User: The target is Outer dynein arm docking complex subunit 4.
Target sequence: MSDPEGETLRSTFPSYMAEGERLYLCGEFSKAAQSFSNALYLQDGDKNCLVARSKCFLKMGDLERSLKDAEASLQSDPAFCKVIA
Starting binder: DDSLERRRDRIKADLTSLMRRAPRPIARHLEAADPDDPDRSIALRRIAARAAAFVERWYAVLGDPDRDPADLLRQLRSIAREMIELYLDYISQ

Here is the predicted structure of the unmutated complex.
């Protein structure tokens, strides 16, 4: 069955998130970070994706990128953004 | 062209910015929180207290005049890692 869900899954935000998560569980942190980066290109500033990529960078020892993604995920949280403003 | 020293300075600056900035939104959220939402208020208080403890450790380490510079950066990175883990755990609820 060639439905739109199958086609959209190949290059959609959920498909990149799922692939990134799978790669993370496999210990392929650099590739997982790239998959999460692809997801962020589709949905800029997604909190869950920024958290996932921050974890990848943390595992890689890249504290600079991990910190930036963690900070960005806090700023993307609507509750945190309204409190800061 | 001291790329190692420049990287160390940037890491220290980024960590200092995180350690200074991150507790504020949580503290302000607690200040604005209504007692009618106790679960969220309890979670935020726990995170704020742990973040404050990391900030205290940060300035205690930074204020030690006898600390070896390489060990100083290692300890600052360790504290920052713990802060990142704290926020990721909170956000990942």
């Amino acid at each position: 069955m060639s439905d739109p869900e199958g086609e959209t899954l190949r290059s959609t935000f959920p498909s990149y998130m799922a692939e990134g998560e799978r790669l993370y569980l496999c210990g392929e942190f650099s590739k997982a970070a790239q998959s999460f980066s692809n997801a962020l290109y589709l949905q800029d500033g997604d909190k869950n994706c920024l958290v996932a990529r921050s974890k990848c960078f943390l595992k890689m020892g890249d504290l600079e990128r991990s910190l930036k993604d963690a900070e960005a995920s806090l700023q993307s949280d609507p509750a945190f953004c309204k409190v800061i403003a | 062209d001291d790329s190692l020293e420049r990287r160390r300075d940037r890491i220290k600056a980024d960590l200092t910015s995180l350690m200074r900035r991150a507790p504020r939104p949580i503290a302000r959220h607690l200040e604005a929180a209504d007692p009618d939402d106790p679960d969220r208020s309890i979670a935020l208080r726990r995170i704020a207290a742990r973040a404050a403890a990391f900030v205290e450790r940060w300035y205690a380490v930074l204020g030690d005049p006898d600390r070896d510079p390489a060990d100083l950066l290692r300890q600052l990175r360790s504290i920052a890692r713990e802060m990142i883990e704290l926020y990721l755990d909170y956000i990942s609820q």

Reply: All structures and binding effects here come from computation, not from measurement.

User: What do L18F and R40L do together in the first round?

Reply: They give a predicted gain, and both enter the working design. In the binder's first helix, Phe18 rests against target Leu67, as Leu18 did, and its larger ring may cover that hydrophobic side chain better. Position 40, in the second helix, makes no lasting target contact as arginine or leucine. Neither substitution can be credited alone.

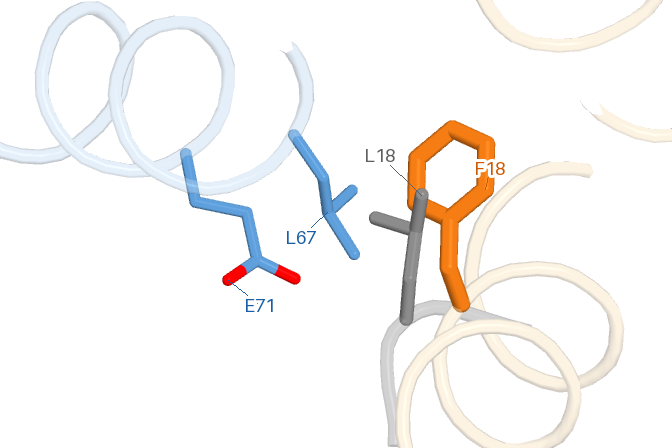
L18F near target Leu67 and Glu71, with the old side chain in gray, the new one in orange and target residues in blue. These views use one predicted model apiece and draw its polar contacts as dashes; the discussion ignores those that don't recur across predictions.

User: What about I84L, in the third helix?

Reply: Computed binding goes up, so Leu84 stays. Ile84 lay against target Leu58, and leucine keeps that contact while reaching Ser66. Elsewhere, binder Phe18 meets target Glu71, Pro25 meets Leu74, and Tyr87 meets Ala70. Leucine branches farther from the backbone, which may let the helices settle a little differently.

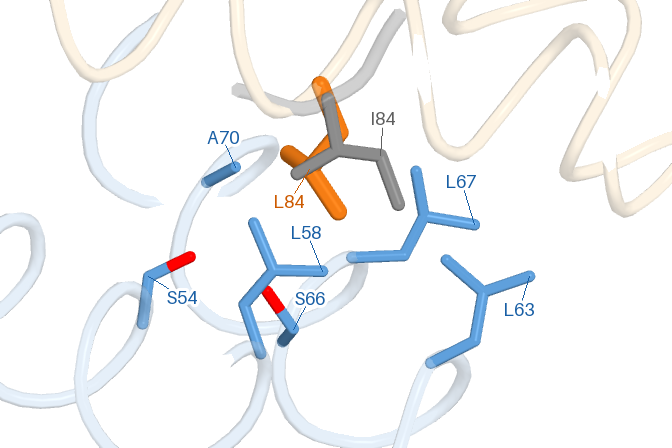
I84L among target Ser54, Leu58, Leu63, Ser66, Leu67 and Ala70.

User: Next come R24Q and E85P.

Reply: The pair brings a large predicted loss and is dropped. Binder position 24 has no stable target contact either way. Pro85 touches target Leu58 as Glu85 did, but binder Arg81 loses both its packing against Leu58 and its hydrogen bond to that residue's backbone. Proline cannot donate the backbone hydrogen bond a helix needs, so distortion of the third helix is a plausible cause, though the proline is not tested alone.

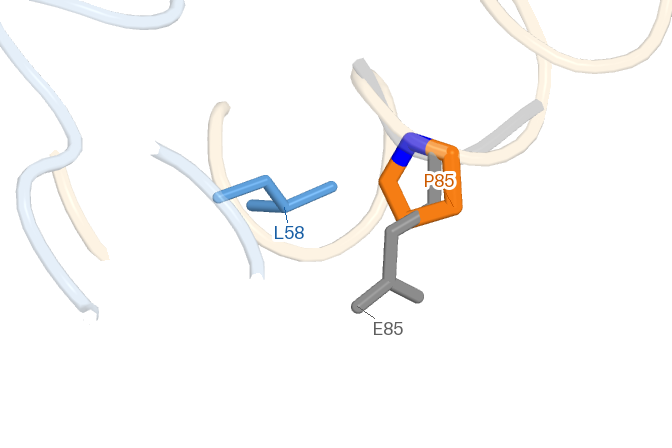
E85P beside target Leu58.

User: And W58F, in the binder's second helix?

Reply: Predicted affinity is higher, and Phe58 is carried forward. Neither ring makes a lasting contact with the target, so the effect is presumably indirect, perhaps through how the binder's helices fit together. Binder Ser17 gains a hydrogen bond to target Glu71, Arg21 packs against that glutamate in place of Phe18, and binder Leu84 reaches target Leu67.

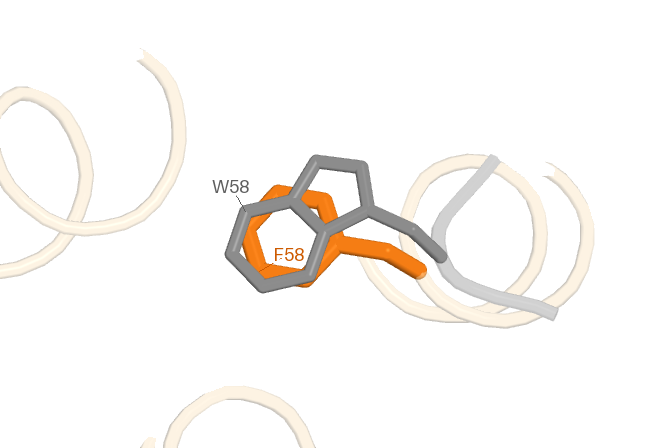
W58F, with no target residue near enough to be drawn.

User: How does L88F fare?

Reply: The binder is much less likely to bind, by the model, so Leu88 remains. From the third helix, this leucine sits against target Val51, Ser54 and Lys55. Phenylalanine touches these and also Leu58, while binder Arg77 gains a hydrogen bond to the backbone of target Gly61. Added contact need not mean a better fit: the rigid ring may be too bulky here.

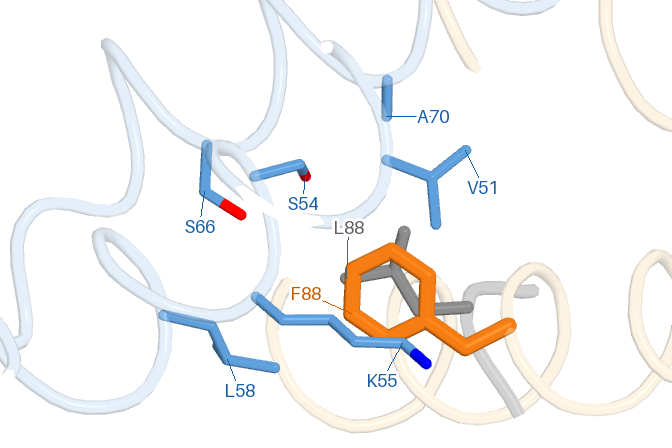
L88F among target Val51, Ser54, Lys55, Leu58, Ser66 and Ala70.

User: What happens with L84I, which restores the starting residue?

Reply: Computed binding is about the same, and the working design keeps Leu84. Isoleucine holds on to target Leu58 and Leu67 but gives up Ser66. Leucine's earlier advantage does not reappear now that the binder carries Phe58, which suggests that any preference between these two hydrophobic residues depends on the surroundings.

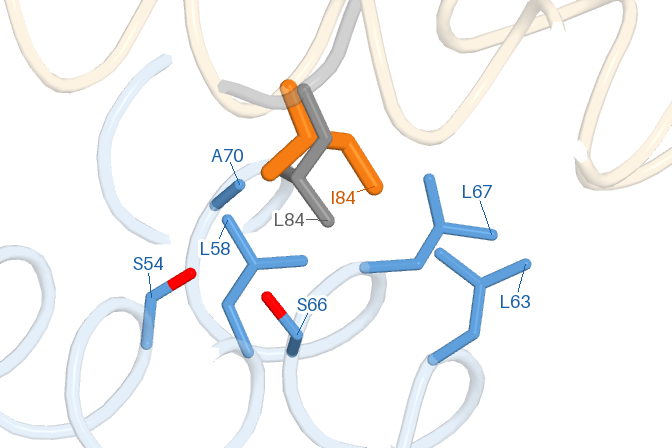
L84I among target Ser54, Leu58, Leu63, Ser66, Leu67 and Ala70.

User: What does P25I do in the first helix?

Reply: It is predicted to impair binding and is not kept. Pro25 lies against target Leu74, and isoleucine extends to Ala79 and Phe80 in a target loop as well. However, binder Ser17 loses its hydrogen bond to target Glu71, Arg21 no longer packs there, and binder Leu84 leaves target Leu67. Proline's compact shape or constrained backbone may help position this part of the binder.

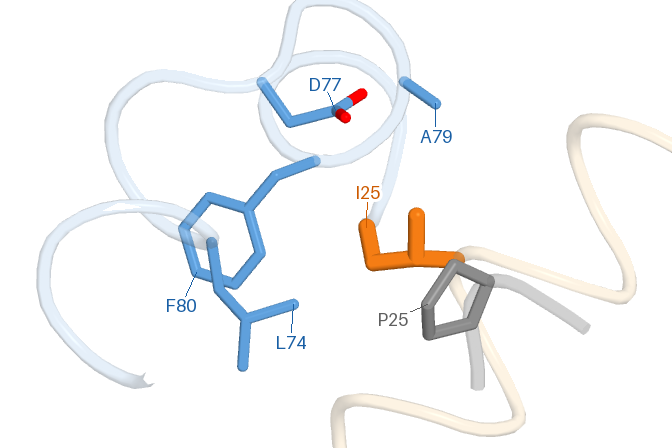
P25I near target Leu74, Asp77, Ala79 and Phe80.

User: Suppose R77H and Y90L are made together.

Reply: Predicted affinity is far lower, and both are discarded. In the third helix, Arg77 touches target Leu63 and forms a salt bridge with Glu64. Histidine, shorter and mostly uncharged, keeps only the Leu63 contact. Binder Arg81 also loses its hydrogen bond to the backbone of target Leu58, and Ile91 parts from Lys47. Position 90 has no persistent target contact, but it could matter to the fold, so the cause cannot be assigned to either substitution.

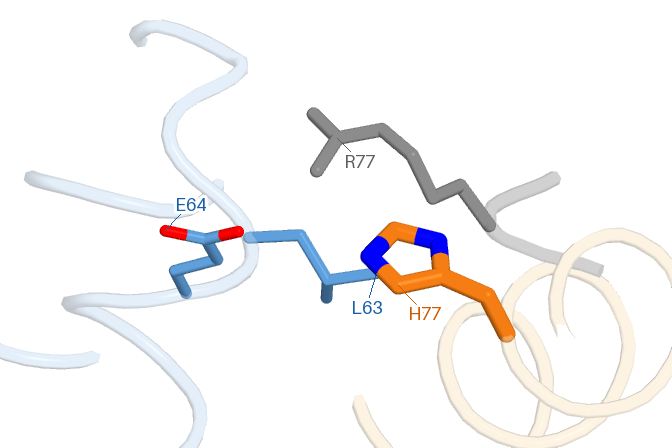
R77H beside target Leu63 and Glu64.

User: What about I11L with L72A?

Reply: Computed binding goes up, and the working design takes both. In the first helix, Ile11 had no steady hold on the target, whereas Leu11 grazes Leu67, which binder Leu15 now packs against too. Position 72, in the third helix, makes no lasting contact before or after. Better coverage of Leu67 may help, though the two substitutions are not separated. Binder Arg77 loses its salt bridge with target Glu64, so that pairing seems dispensable.

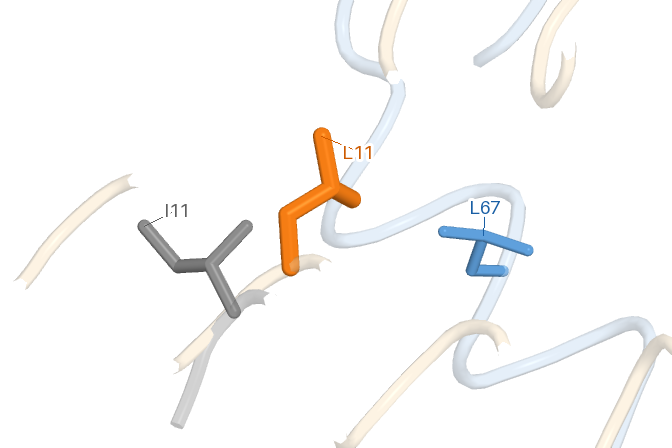
I11L next to target Leu67.

User: How does H29K turn out?

Reply: It gives a large predicted loss, so His29 stays. Neither residue at this first-helix position contacts the target steadily. Elsewhere contacts even appear, including the salt bridge between binder Arg77 and target Glu64. The contacts do not explain this result.

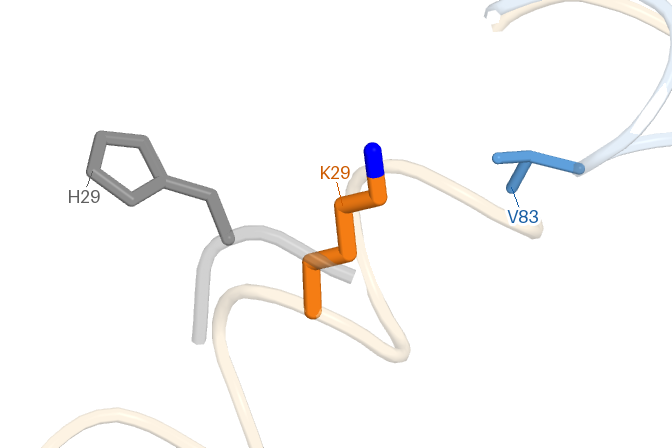
H29K near target Val83, with the old binder superimposed on the new pose.

User: What if D14A is paired with L88F?

Reply: Computed binding goes down, and neither is adopted. In the first helix, Asp14 only brushes target Leu67, while alanine packs against it, a reasonable match for a nonpolar surface. Phe88 again adds target Leu58 to its neighbors, and binder Ile91 loses target Lys47. The drop is milder than for L88F earlier, so Ala14 may offset part of it, but D14A is not tested alone.

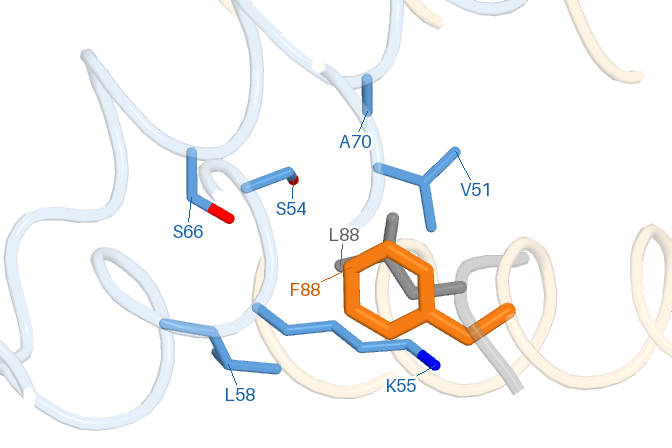
L88F among target Val51, Ser54, Lys55, Leu58, Ser66 and Ala70.

User: And S92T, near the binder's C-terminus?

Reply: Predicted affinity is essentially unchanged, and Ser92 is retained. Both small polar residues only skim target Val51 and Lys55, so the added methyl group probably has little to engage. Binder Arg81 shifts from target Leu58 to Leu63, and Arg77 pairs with Glu64, without evident benefit.

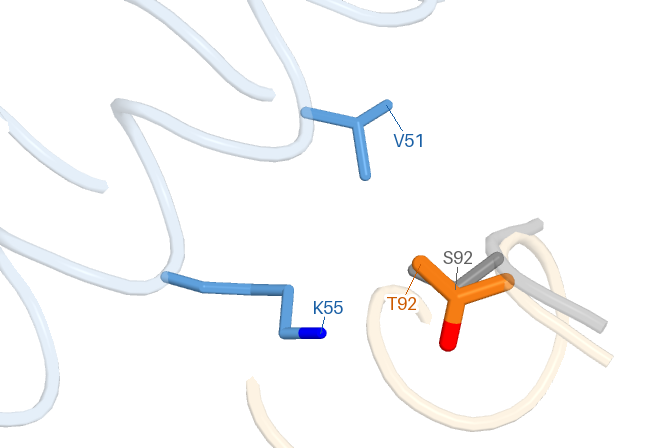
S92T beside target Val51 and Lys55.

User: What does L88F do alone on the current working design?

Reply: Computed binding goes down sharply, and leucine stays. The ring once more touches target Leu58 along with Val51, Ser54 and Lys55. Binder Ile91 loses target Lys47, and distant Pro25 trades target Leu74 for Phe80. This fits the inference that a bulky residue at position 88 shifts how the binder sits.

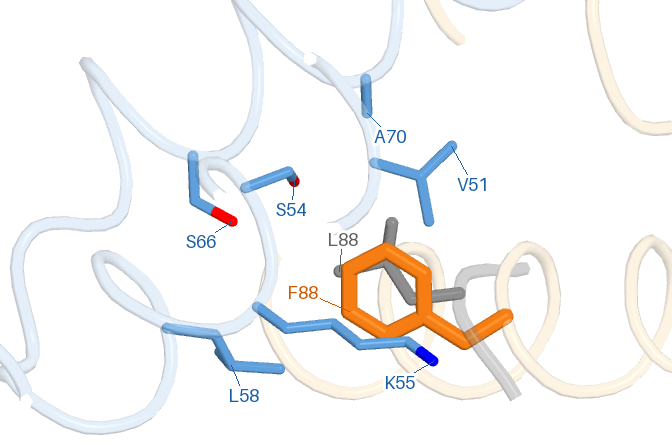
L88F among target Val51, Ser54, Lys55, Leu58, Ser66 and Ala70.

User: Next are S17G and D71E, both on the binder.

Reply: The binder is about as likely to bind as before, by the model, and neither is kept. Glycine lacks the hydroxyl of Ser17, so the hydrogen bond to target Glu71 gives way to a faint touch. The binder's own position 71 stays acidic and without steady target contact. The hydrogen bond appears inessential, unless D71E or the returning salt bridge from binder Arg77 to target Glu64 compensates.

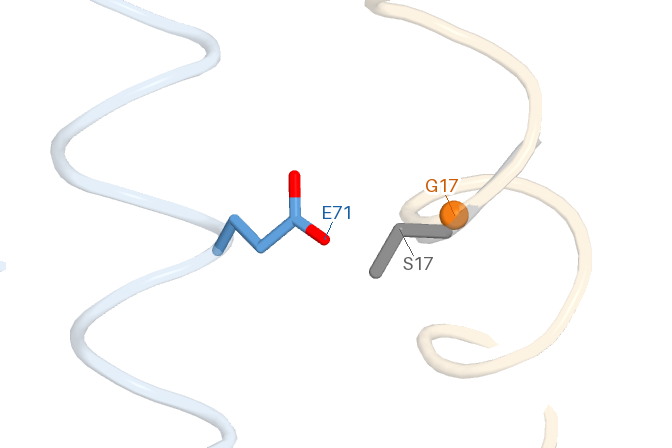
S17G beside target Glu71.

User: How about H29K together with R77Q?

Reply: They are predicted to impair binding severely, and the working design is unchanged. Lys29 again finds no stable partner on the target, Gln77 touches target Leu63 as arginine did, and binder Pro25 loses target Leu74. H29K alone already gave a large predicted loss, so it could account for this one.

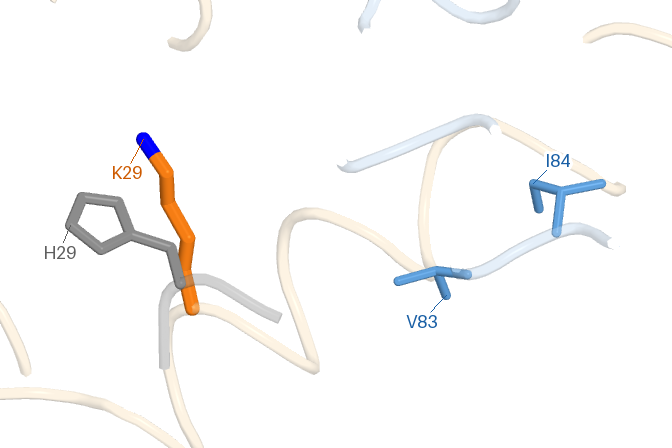
H29K near target Val83 and Ile84.

User: What is the effect of P25F?

Reply: Predicted affinity is much lower, so Pro25 remains. Phenylalanine meets target Leu74 just as proline does, while binder Leu11 and Arg77 gain contacts with target Glu64. These contacts show no clear cause. Since isoleucine also gave a predicted loss, the position may need proline's small size or backbone geometry.

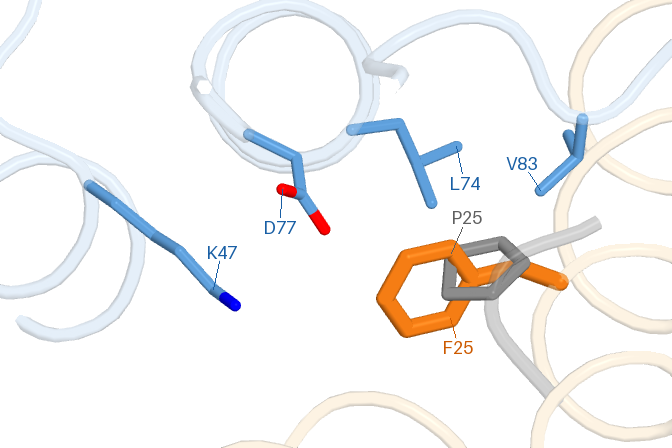
P25F near target Lys47, Leu74, Asp77 and Val83.

User: And R77Q by itself?

Reply: It gives a predicted loss, and Arg77 is kept. Glutamine preserves the contact with target Leu63, while binder Phe18 gains target Glu71 and Arg24 gains Phe80. The working design has no steady salt bridge here to lose, but arginine's positive charge may still help near target Glu64. That would also fit the result with histidine.

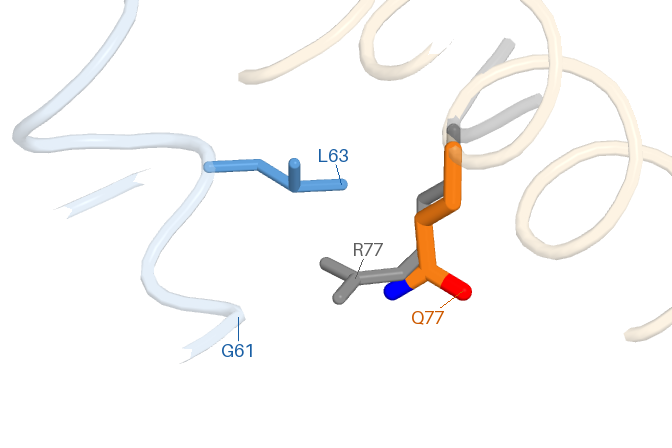
R77Q near target Gly61 and Leu63.

User: Which design comes out best overall?

Reply: The working design with I11L, L18F, R40L, W58F, L72A and I84L, whose predicted affinity is far higher than at the start and whose modelled interface is confident.
Final sequence: DDSLERRRDRLKADLTSFMRRAPRPIARHLEAADPDDPDLSIALRRIAARAAAFVERFYAVLGDPDRDPADALRQLRSIAREMLELYLDYISQ

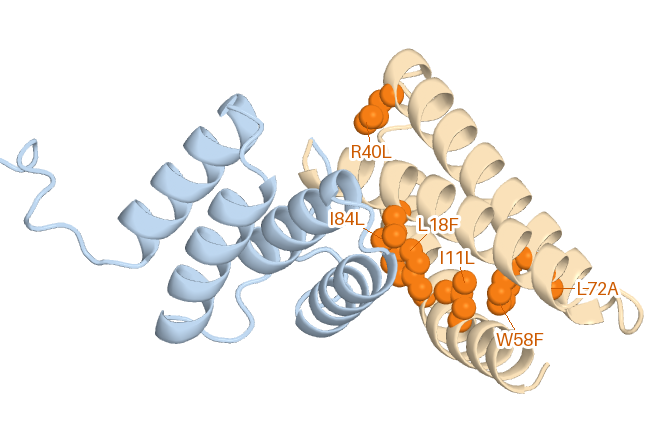
The final complex, with the target in pale blue, the binder in pale orange and side chains that differ from the start as orange spheres.

User: So what does this target want from a binder?

Reply: The predictions favor hydrophobic packing from the binder's first and third helices. In the first, Leu15 and Phe18 cover target Leu67, Phe18 also reaches Ala70 and Leu74, and Pro25 rests on Leu74. In the third, Leu84 meets target Leu58, Ser66 and Leu67, with isoleucine a workable alternative. Tyr87 packs against target Ala70 and Leu74 and hydrogen-bonds to Ser73, while the aliphatic Leu88 and Ile91 cover the patch around target Val51.

They also favor positive charges near the target's acidic residues: binder Arg10 pairs with Glu64, Arg21 pairs with Glu71, and Arg77 lies on Leu63, beside Glu64. Binder Phe58 and His29 are preferred despite having no steady target contact, while positions 17 and 92 appear more tolerant.

The predictions argue against phenylalanine at binder position 88, large hydrophobic replacements for Pro25, lysine at 29, glutamine at 77 and, less certainly, proline within the third helix.